Mutating a minibinder against a Novosphingobium DUF3768 protein

The target is a DUF3768 domain-containing protein from an unclassified Novosphingobium, and the sequence used may be one domain of it.

Target sequence: MRPRRSNRKLRPTQQHRRPSRLRNLVRGDGGCSQQWNEIIMTDHGTATCNEVPRAEAIARLNDQLRKTGMGGTIVITQNVLRISGFDAVTLAAALANYDEFDSDNDPHGERDFGDLTLFGHNLLFKIDYYDSRMEFGSDDPADAEATQRVLTVLLSSDW

Starting minibinder, 65 residues: PPIPLGKLRLDEDGKPYYLVRVLRRDGGSLSTIVKEYKLSNVSDEEFNEALKQIVEENPDVDVIL

Predicted complex (target, then binder):
Amino acid sequence: MRPRRSNRKLRPTQQHRRPSRLRNLVRGDGGCSQQWNEIIMTDHGTATCNEVPRAEAIARLNDQLRKTGMGGTIVITQNVLRISGFDAVTLAAALANYDEFDSDNDPHGERDFGDLTLFGHNLLFKIDYYDSRMEFGSDDPADAEATQRVLTVLLSSDW
Amino acid sequence: PPIPLGKLRLDEDGKPYYLVRVLRRDGGSLSTIVKEYKLSNVSDEEFNEALKQIVEENPDVDVIL
Repeated sequence: MRPRRSNRKLRPTQQHRRPSRLRNLVRGDGGCSQQWNEIIMTDHGTATCNEVPRAEAIARLNDQLRKTGMGGTIVITQNVLRISGFDAVTLAAALANYDEFDSDNDPHGERDFGDLTLFGHNLLFKIDYYDSRMEFGSDDPADAEATQRVLTVLLSSDW
Repeated sequence: PPIPLGKLRLDEDGKPYYLVRVLRRDGGSLSTIVKEYKLSNVSDEEFNEALKQIVEENPDVDVIL
């Protein structure tokens, strides 16, 4: 059975993201500005009408790490490294090409978890967000400068 | 050419290298970095071989790239 969600115990931000009460969906404002539409996705972070939804902003950072190895840290478990036929270049290509996200395995749209068959085994990857000291989870996973992003590759049996 | 899973670094002479760290897995506690390996100017094949050797030398570790 493959996991269908990120480990929420490692995501500190759901409780720290203030669901600000400035969300006021009011129609009919004249200035292009501060419309109810612009406020929907923001608590503090935006003053623009066209900002990317928060989950997608997080997902793009996760994509960068998964596809390029940049923007975070990659950890490979011992059991994956010991697979007969393990090859780091093959693994990198499989991660970079992975696109099988759907509402079952990626319900929050962050693209932070997936599973793939490689080297004759079921592998998983997951991305966890830590604060800059690696002591707690990140307060804002959409803020790359405040987040230590860690992608771990493990066997499904290690889960 | 960089390996996507590792961060390419340059030494003082501009020559490429990777750092590979091993993390000891302790029962129930946060793991600590035990060793660091510098892999200078390695091919993809040499990188893979180095990872296998590192795992053989270090029981019960995960590898950080």

The site on the target comprises a strand at T73 to I76, the loops on either side, and helical surface that includes L81, R82, A88, V89 and A92. Binder strand 4 pairs with the target strand, V63 with I76 and L65 with I74, through backbone hydrogen bonds. Binder helix 1 lays D44, F47, N48, L51 and V55 against the target's L81 to V89 region, while P4, L5 and K7 reach the site from the N-terminal loop.

All structures and binding outcomes here are predictions, with no experimental measurement behind them. Each mutant is compared with the parent, meaning the best design so far.

Mutant 1. I64N, against the parent, is predicted to be far worse. Binder I64 sits in strand 4 and only grazes target T73, I74 and V75, yet with asparagine the complex can no longer be modelled reliably. Isoleucine favours strand geometry much more than asparagine does, so it may hold the neighbouring V63 and L65 in position for pairing.

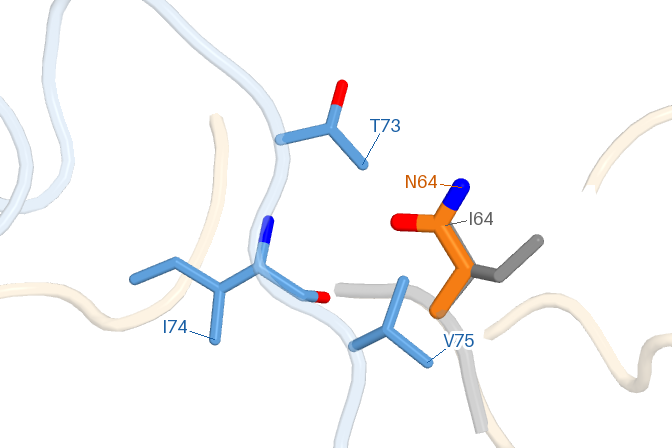
I64N near target T73, I74 and V75, with the old side chain gray, the new one orange and target residues blue. Dashes in these pictures mark polar contacts in a single prediction; only those that persist from model to model count as bonds in the text.

Mutant 2. Predicted binding after N48K is far worse than that of the parent. N48, in binder helix 1, rests against target D87 and hydrogen bonds to it and to the A88 backbone. Lysine yields no dependable binding geometry. A positive charge looks a natural partner for D87, but the chain may be too long for this close approach.

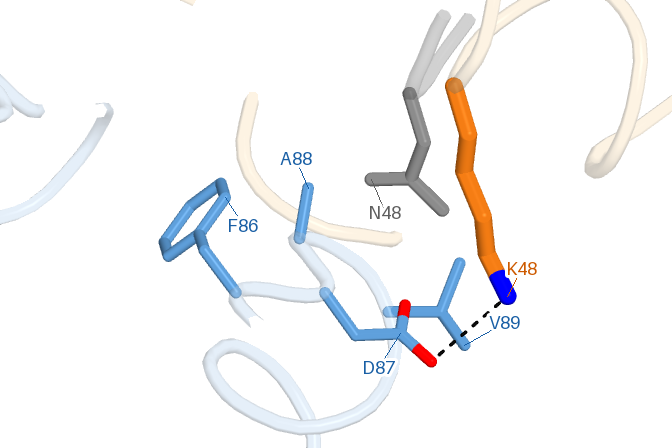
N48K with target F86, D87, A88 and V89.

Mutant 3. Under V63Y, the modelled interaction is disfavoured. Binder V63 makes backbone hydrogen bonding with target I76 and packs against L81. Tyrosine loses both interactions and merely brushes V75 through Q78 as the binder shifts. The ring probably cannot fit the space valine fills, and so pushes the strands apart.

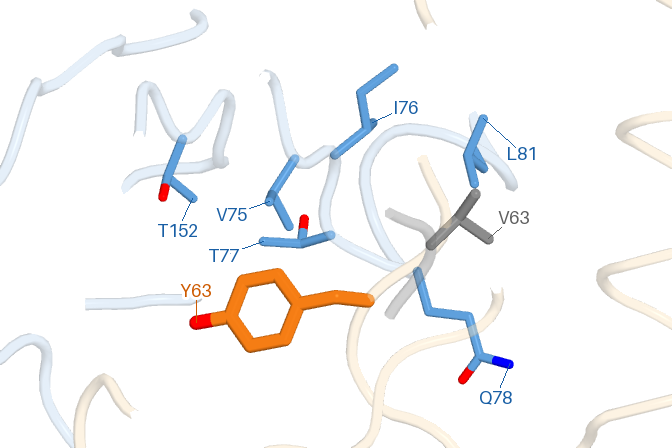
V63Y with target V75 to Q78, L81 and T152.

Mutant 4. One would expect N48R to bind far more weakly than the parent. As with lysine, the asparagine's contacts with target D87 and A88 give way to a complex with no trustworthy placement. The shared result suggests that a possible salt bridge cannot pay for a long side chain here.

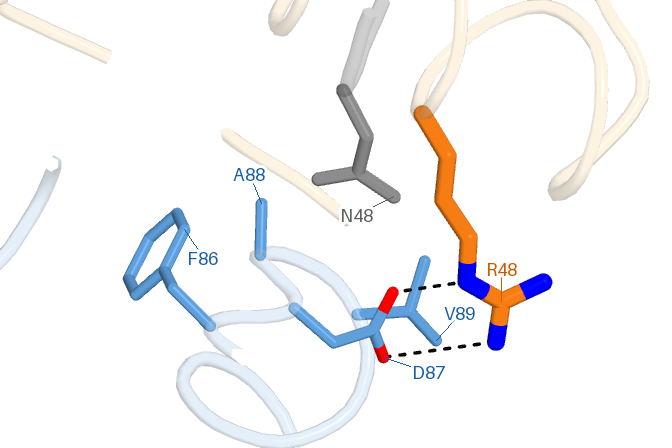
N48R with target F86, D87, A88 and V89.

Mutant 5. Judged against the parent, N48T confers a large improvement in predicted binding. Threonine keeps the hydrogen bond to the target A88 backbone and packs against F86, in place of asparagine's contacts with D87. One helical turn along, binder K52 now also lies against F86 and hydrogen bonds to the S84 backbone, although binder P4 loses its packing with A92. A short side chain offering both a hydroxyl and a methyl seems to let the helix settle onto this loop. N48T is carried forward as the parent.

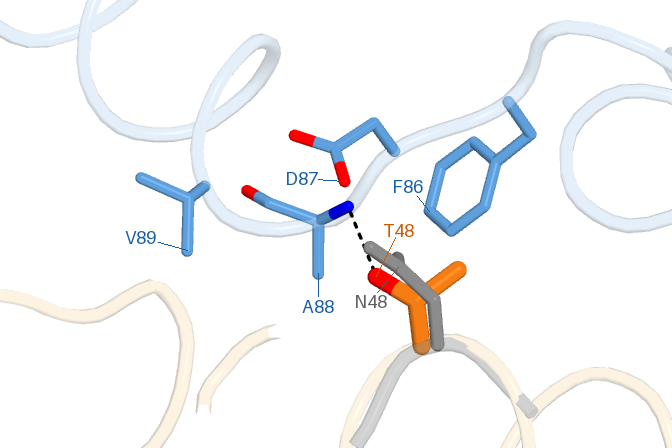
N48T with target F86, D87, A88 and V89.

Mutant 6. E57D and the parent come out equivalent in the prediction. Neither acid at this position in binder helix 1 keeps contact with the target, so shortening the side chain while preserving its charge plausibly matters little. The parent is unchanged.

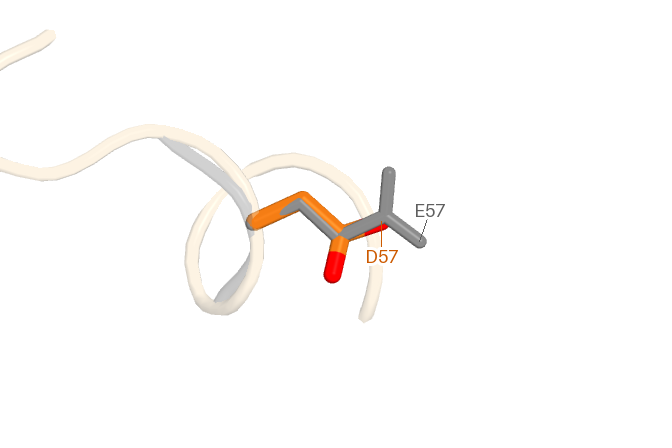
E57D, with no target residue close enough to be drawn.

Mutant 7. Computed binding after Y37S is far worse than that of the parent. Neither tyrosine nor serine at this position in binder strand 3 touches the target consistently, and the only change noted is new packing of binder T48 against target D87. The contacts do not explain the loss. The ring may support the binder's own fold.

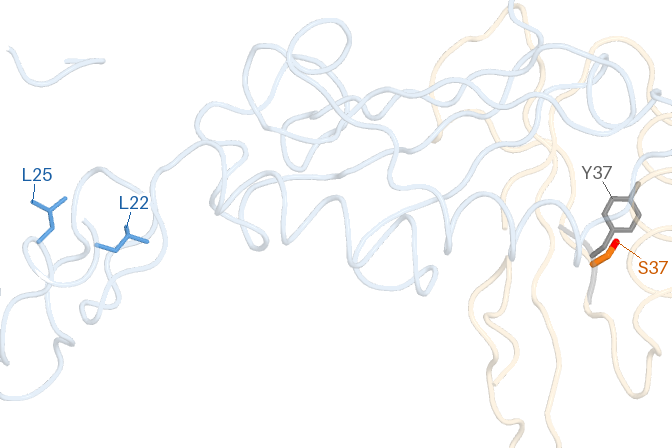
Y37S with target L22 and L25.

Mutant 8. Under L5N, the predicted interaction is favoured. In the parent, binder L5 packs against target I76, L91 and A92, whereas asparagine only skims T68. The binder repositions, with its G6 forming a backbone hydrogen bond to T68 and its K7 packing against G69. Giving up hydrophobic contact is usually costly, but here it seems to free the N-terminal loop to lie along the target's loop. L5N joins N48T in the parent.

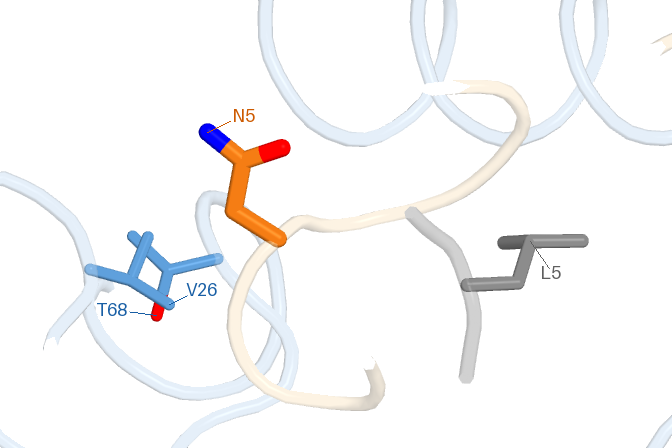
L5N with target V26 and T68.

Mutant 9. One would expect S31R to bind about as tightly as the parent. Binder S31, in a loop, has no lasting target contact, and arginine makes only glancing contact with target R21. The position probably has room for a long charged side chain but offers it no useful partner. The mutation is not kept.

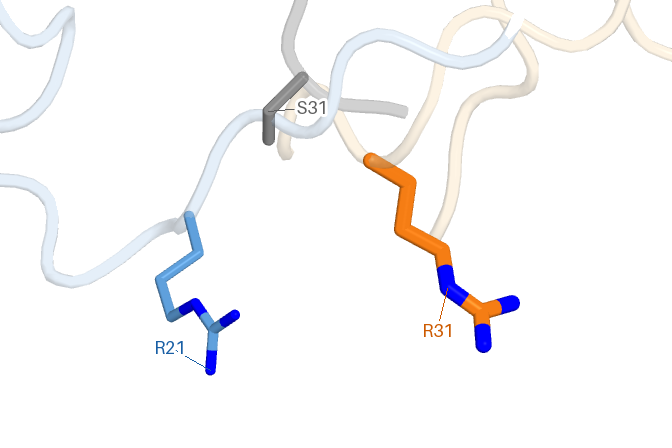
S31R with target R21.

Mutant 10. Judged against the parent, D60G confers no real change in predicted binding. Binder D60, in the loop before strand 4, grazes target Q78. With glycine the binder shifts and the backbone at position 60 hydrogen bonds to Q78, but binder V55 stops packing against that residue. Gain and loss may cancel, and the parent stays.

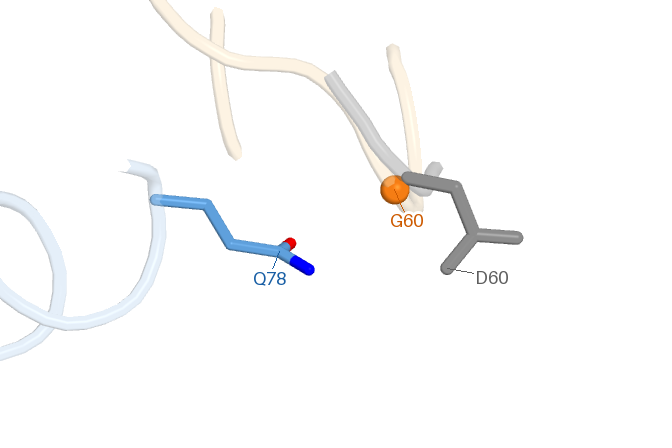
D60G with target Q78.

Mutant 11. V61T, set against the parent, is computed to be equivalent. Binder V61, in strand 4, lightly touches target Q78, and with threonine its backbone hydrogen bonds to that residue. Threonine has valine's size and branching, which probably preserves the strand, but the new bond brings no clear benefit. V61 is retained.

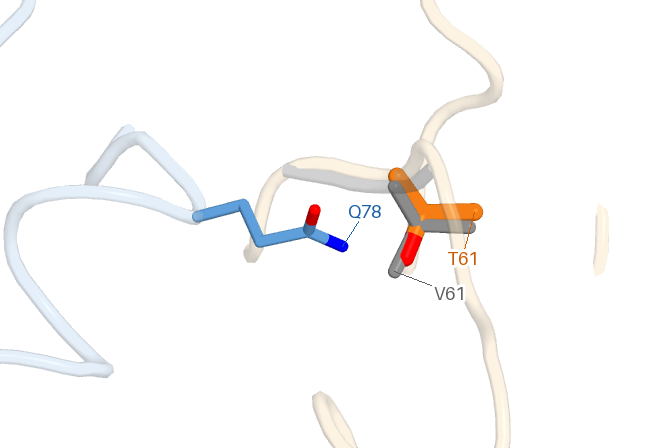
V61T with target Q78.

Mutant 12. Modelled binding after L8Y is far worse than that of the parent. Neither residue at this binder loop position holds a target contact. However, binder G6 loses its backbone bond to target T68, and K7 loses its hydrogen bond and packing with G69. New packing of binder L65 against I76 does not make up for this. The ring may displace the loop beside it.

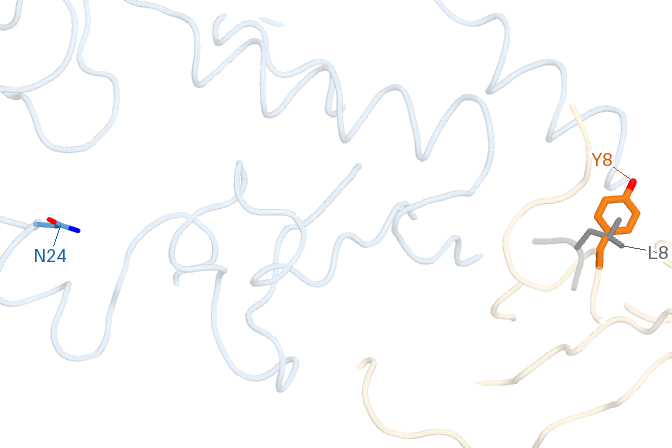
L8Y with target N24.

Mutant 13. Under P2N, the interaction is predicted to be essentially unaffected. Binder P2, near the N-terminus, brushes target A88 and V89, and asparagine brushes V89 and A92. Trading one marginal contact for another appears to count for little, and P2 stays.

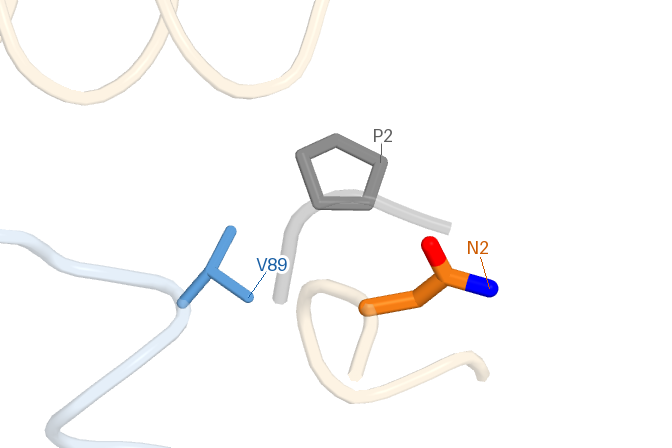
P2N with target V89.

Mutant 14. One would expect R25Q to bind much as the parent does. Binder R25, in a loop, just reaches target Q78 and N79, while glutamine just reaches Q78. The positive charge seems to contribute little at this polar rim. The mutation is not carried forward.

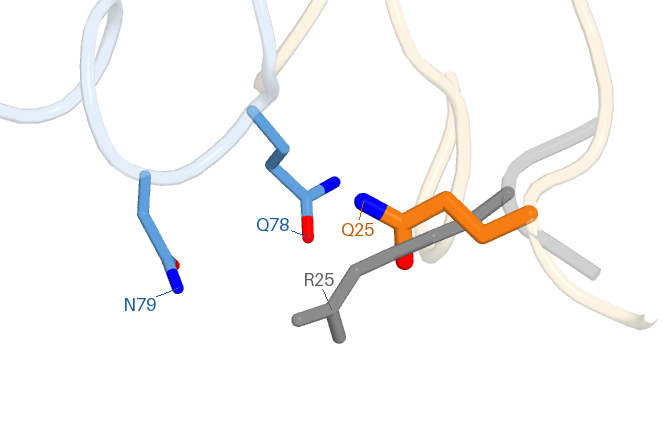
R25Q with target Q78 and N79.

Mutant 15. Judged against the parent, L8R confers no appreciable change in computed binding. Like leucine, arginine makes no sustained target contact. Its tolerance suggests that tyrosine's problem at binder position 8 is a rigid, broad ring, since a long flexible chain is accommodated. The parent keeps L8.

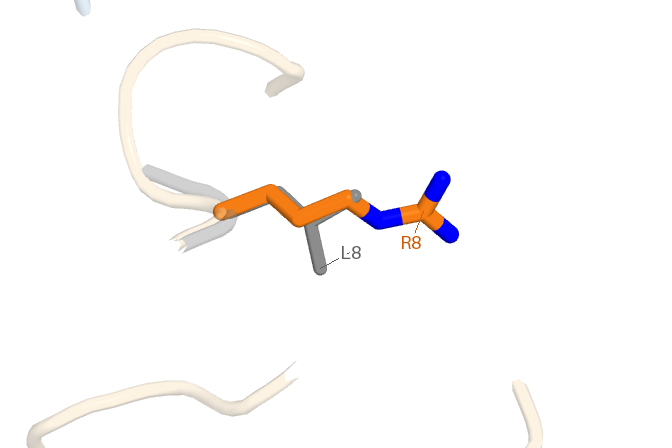
L8R, with no target residue close enough to be drawn.

Mutant 16. V61L, against the parent, is predicted to be far worse. Binder V61 has only slight contact with target Q78, yet leucine leaves the binder without a reliable placement. Since threonine is tolerated, the requirement is probably a small side chain branched at the beta carbon, rather than hydrophobicity. The mutation is dropped.

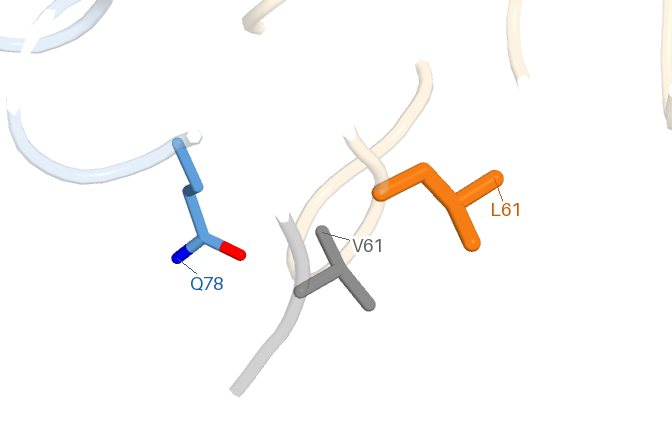
V61L with target Q78.

The best design carries N48T and L5N. It is predicted to bind far better than the starting design, and its interface is modelled with confidence.

Final sequence: PPIPNGKLRLDEDGKPYYLVRVLRRDGGSLSTIVKEYKLSNVSDEEFTEALKQIVEENPDVDVIL

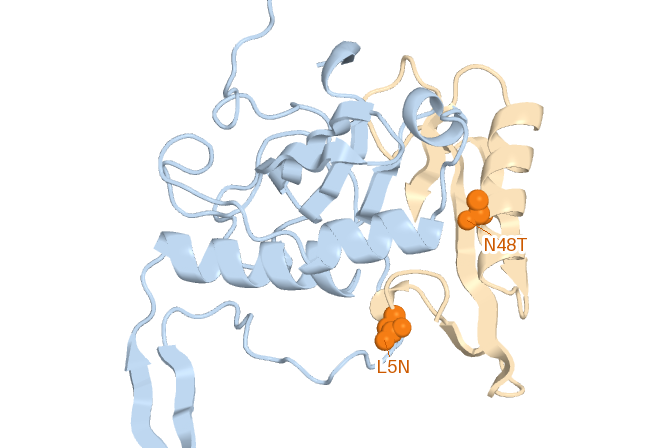
The final complex, with the target pale blue, the binder pale orange and the side chains that differ from the start as orange spheres.

The predictions favour a binder that pairs with the target's strand. Binder V63 and L65 bond to the backbones of target I76 and I74, and D62 packs against T77 and hydrogen bonds to the Q78 backbone. Compact valine suits position 63, where tyrosine disrupts the pairing. Positions 61 and 64 appear to need beta-branched residues despite their slight contact: valine or threonine at 61, and isoleucine at 64. Leucine at 61 and asparagine at 64 are best avoided.

Along binder helix 1, the models favour nonpolar F47, L51 and V55 over target A88, L81 and R82, with D44 against V89 and K52 against F86. Position 48 prefers a short polar side chain. In the final model, T48 packs against F86 and hydrogen bonds to both D87 and the A88 backbone. Lysine and arginine are strongly disfavoured there despite the nearby acid.

In the N-terminal loop, asparagine is preferred to leucine at position 5, apparently because it lets binder G6 and K7 engage the target backbone at T68 and G69. K7 also bonds to the G72 backbone, P4 packs against T68, G69 and A92, and L30, from another loop, rests on T73 and M134. Away from direct contact, the predictions favour keeping Y37 and avoiding tyrosine at position 8, while the substitutions tried at 2, 25, 31, 57 and 60 make little difference.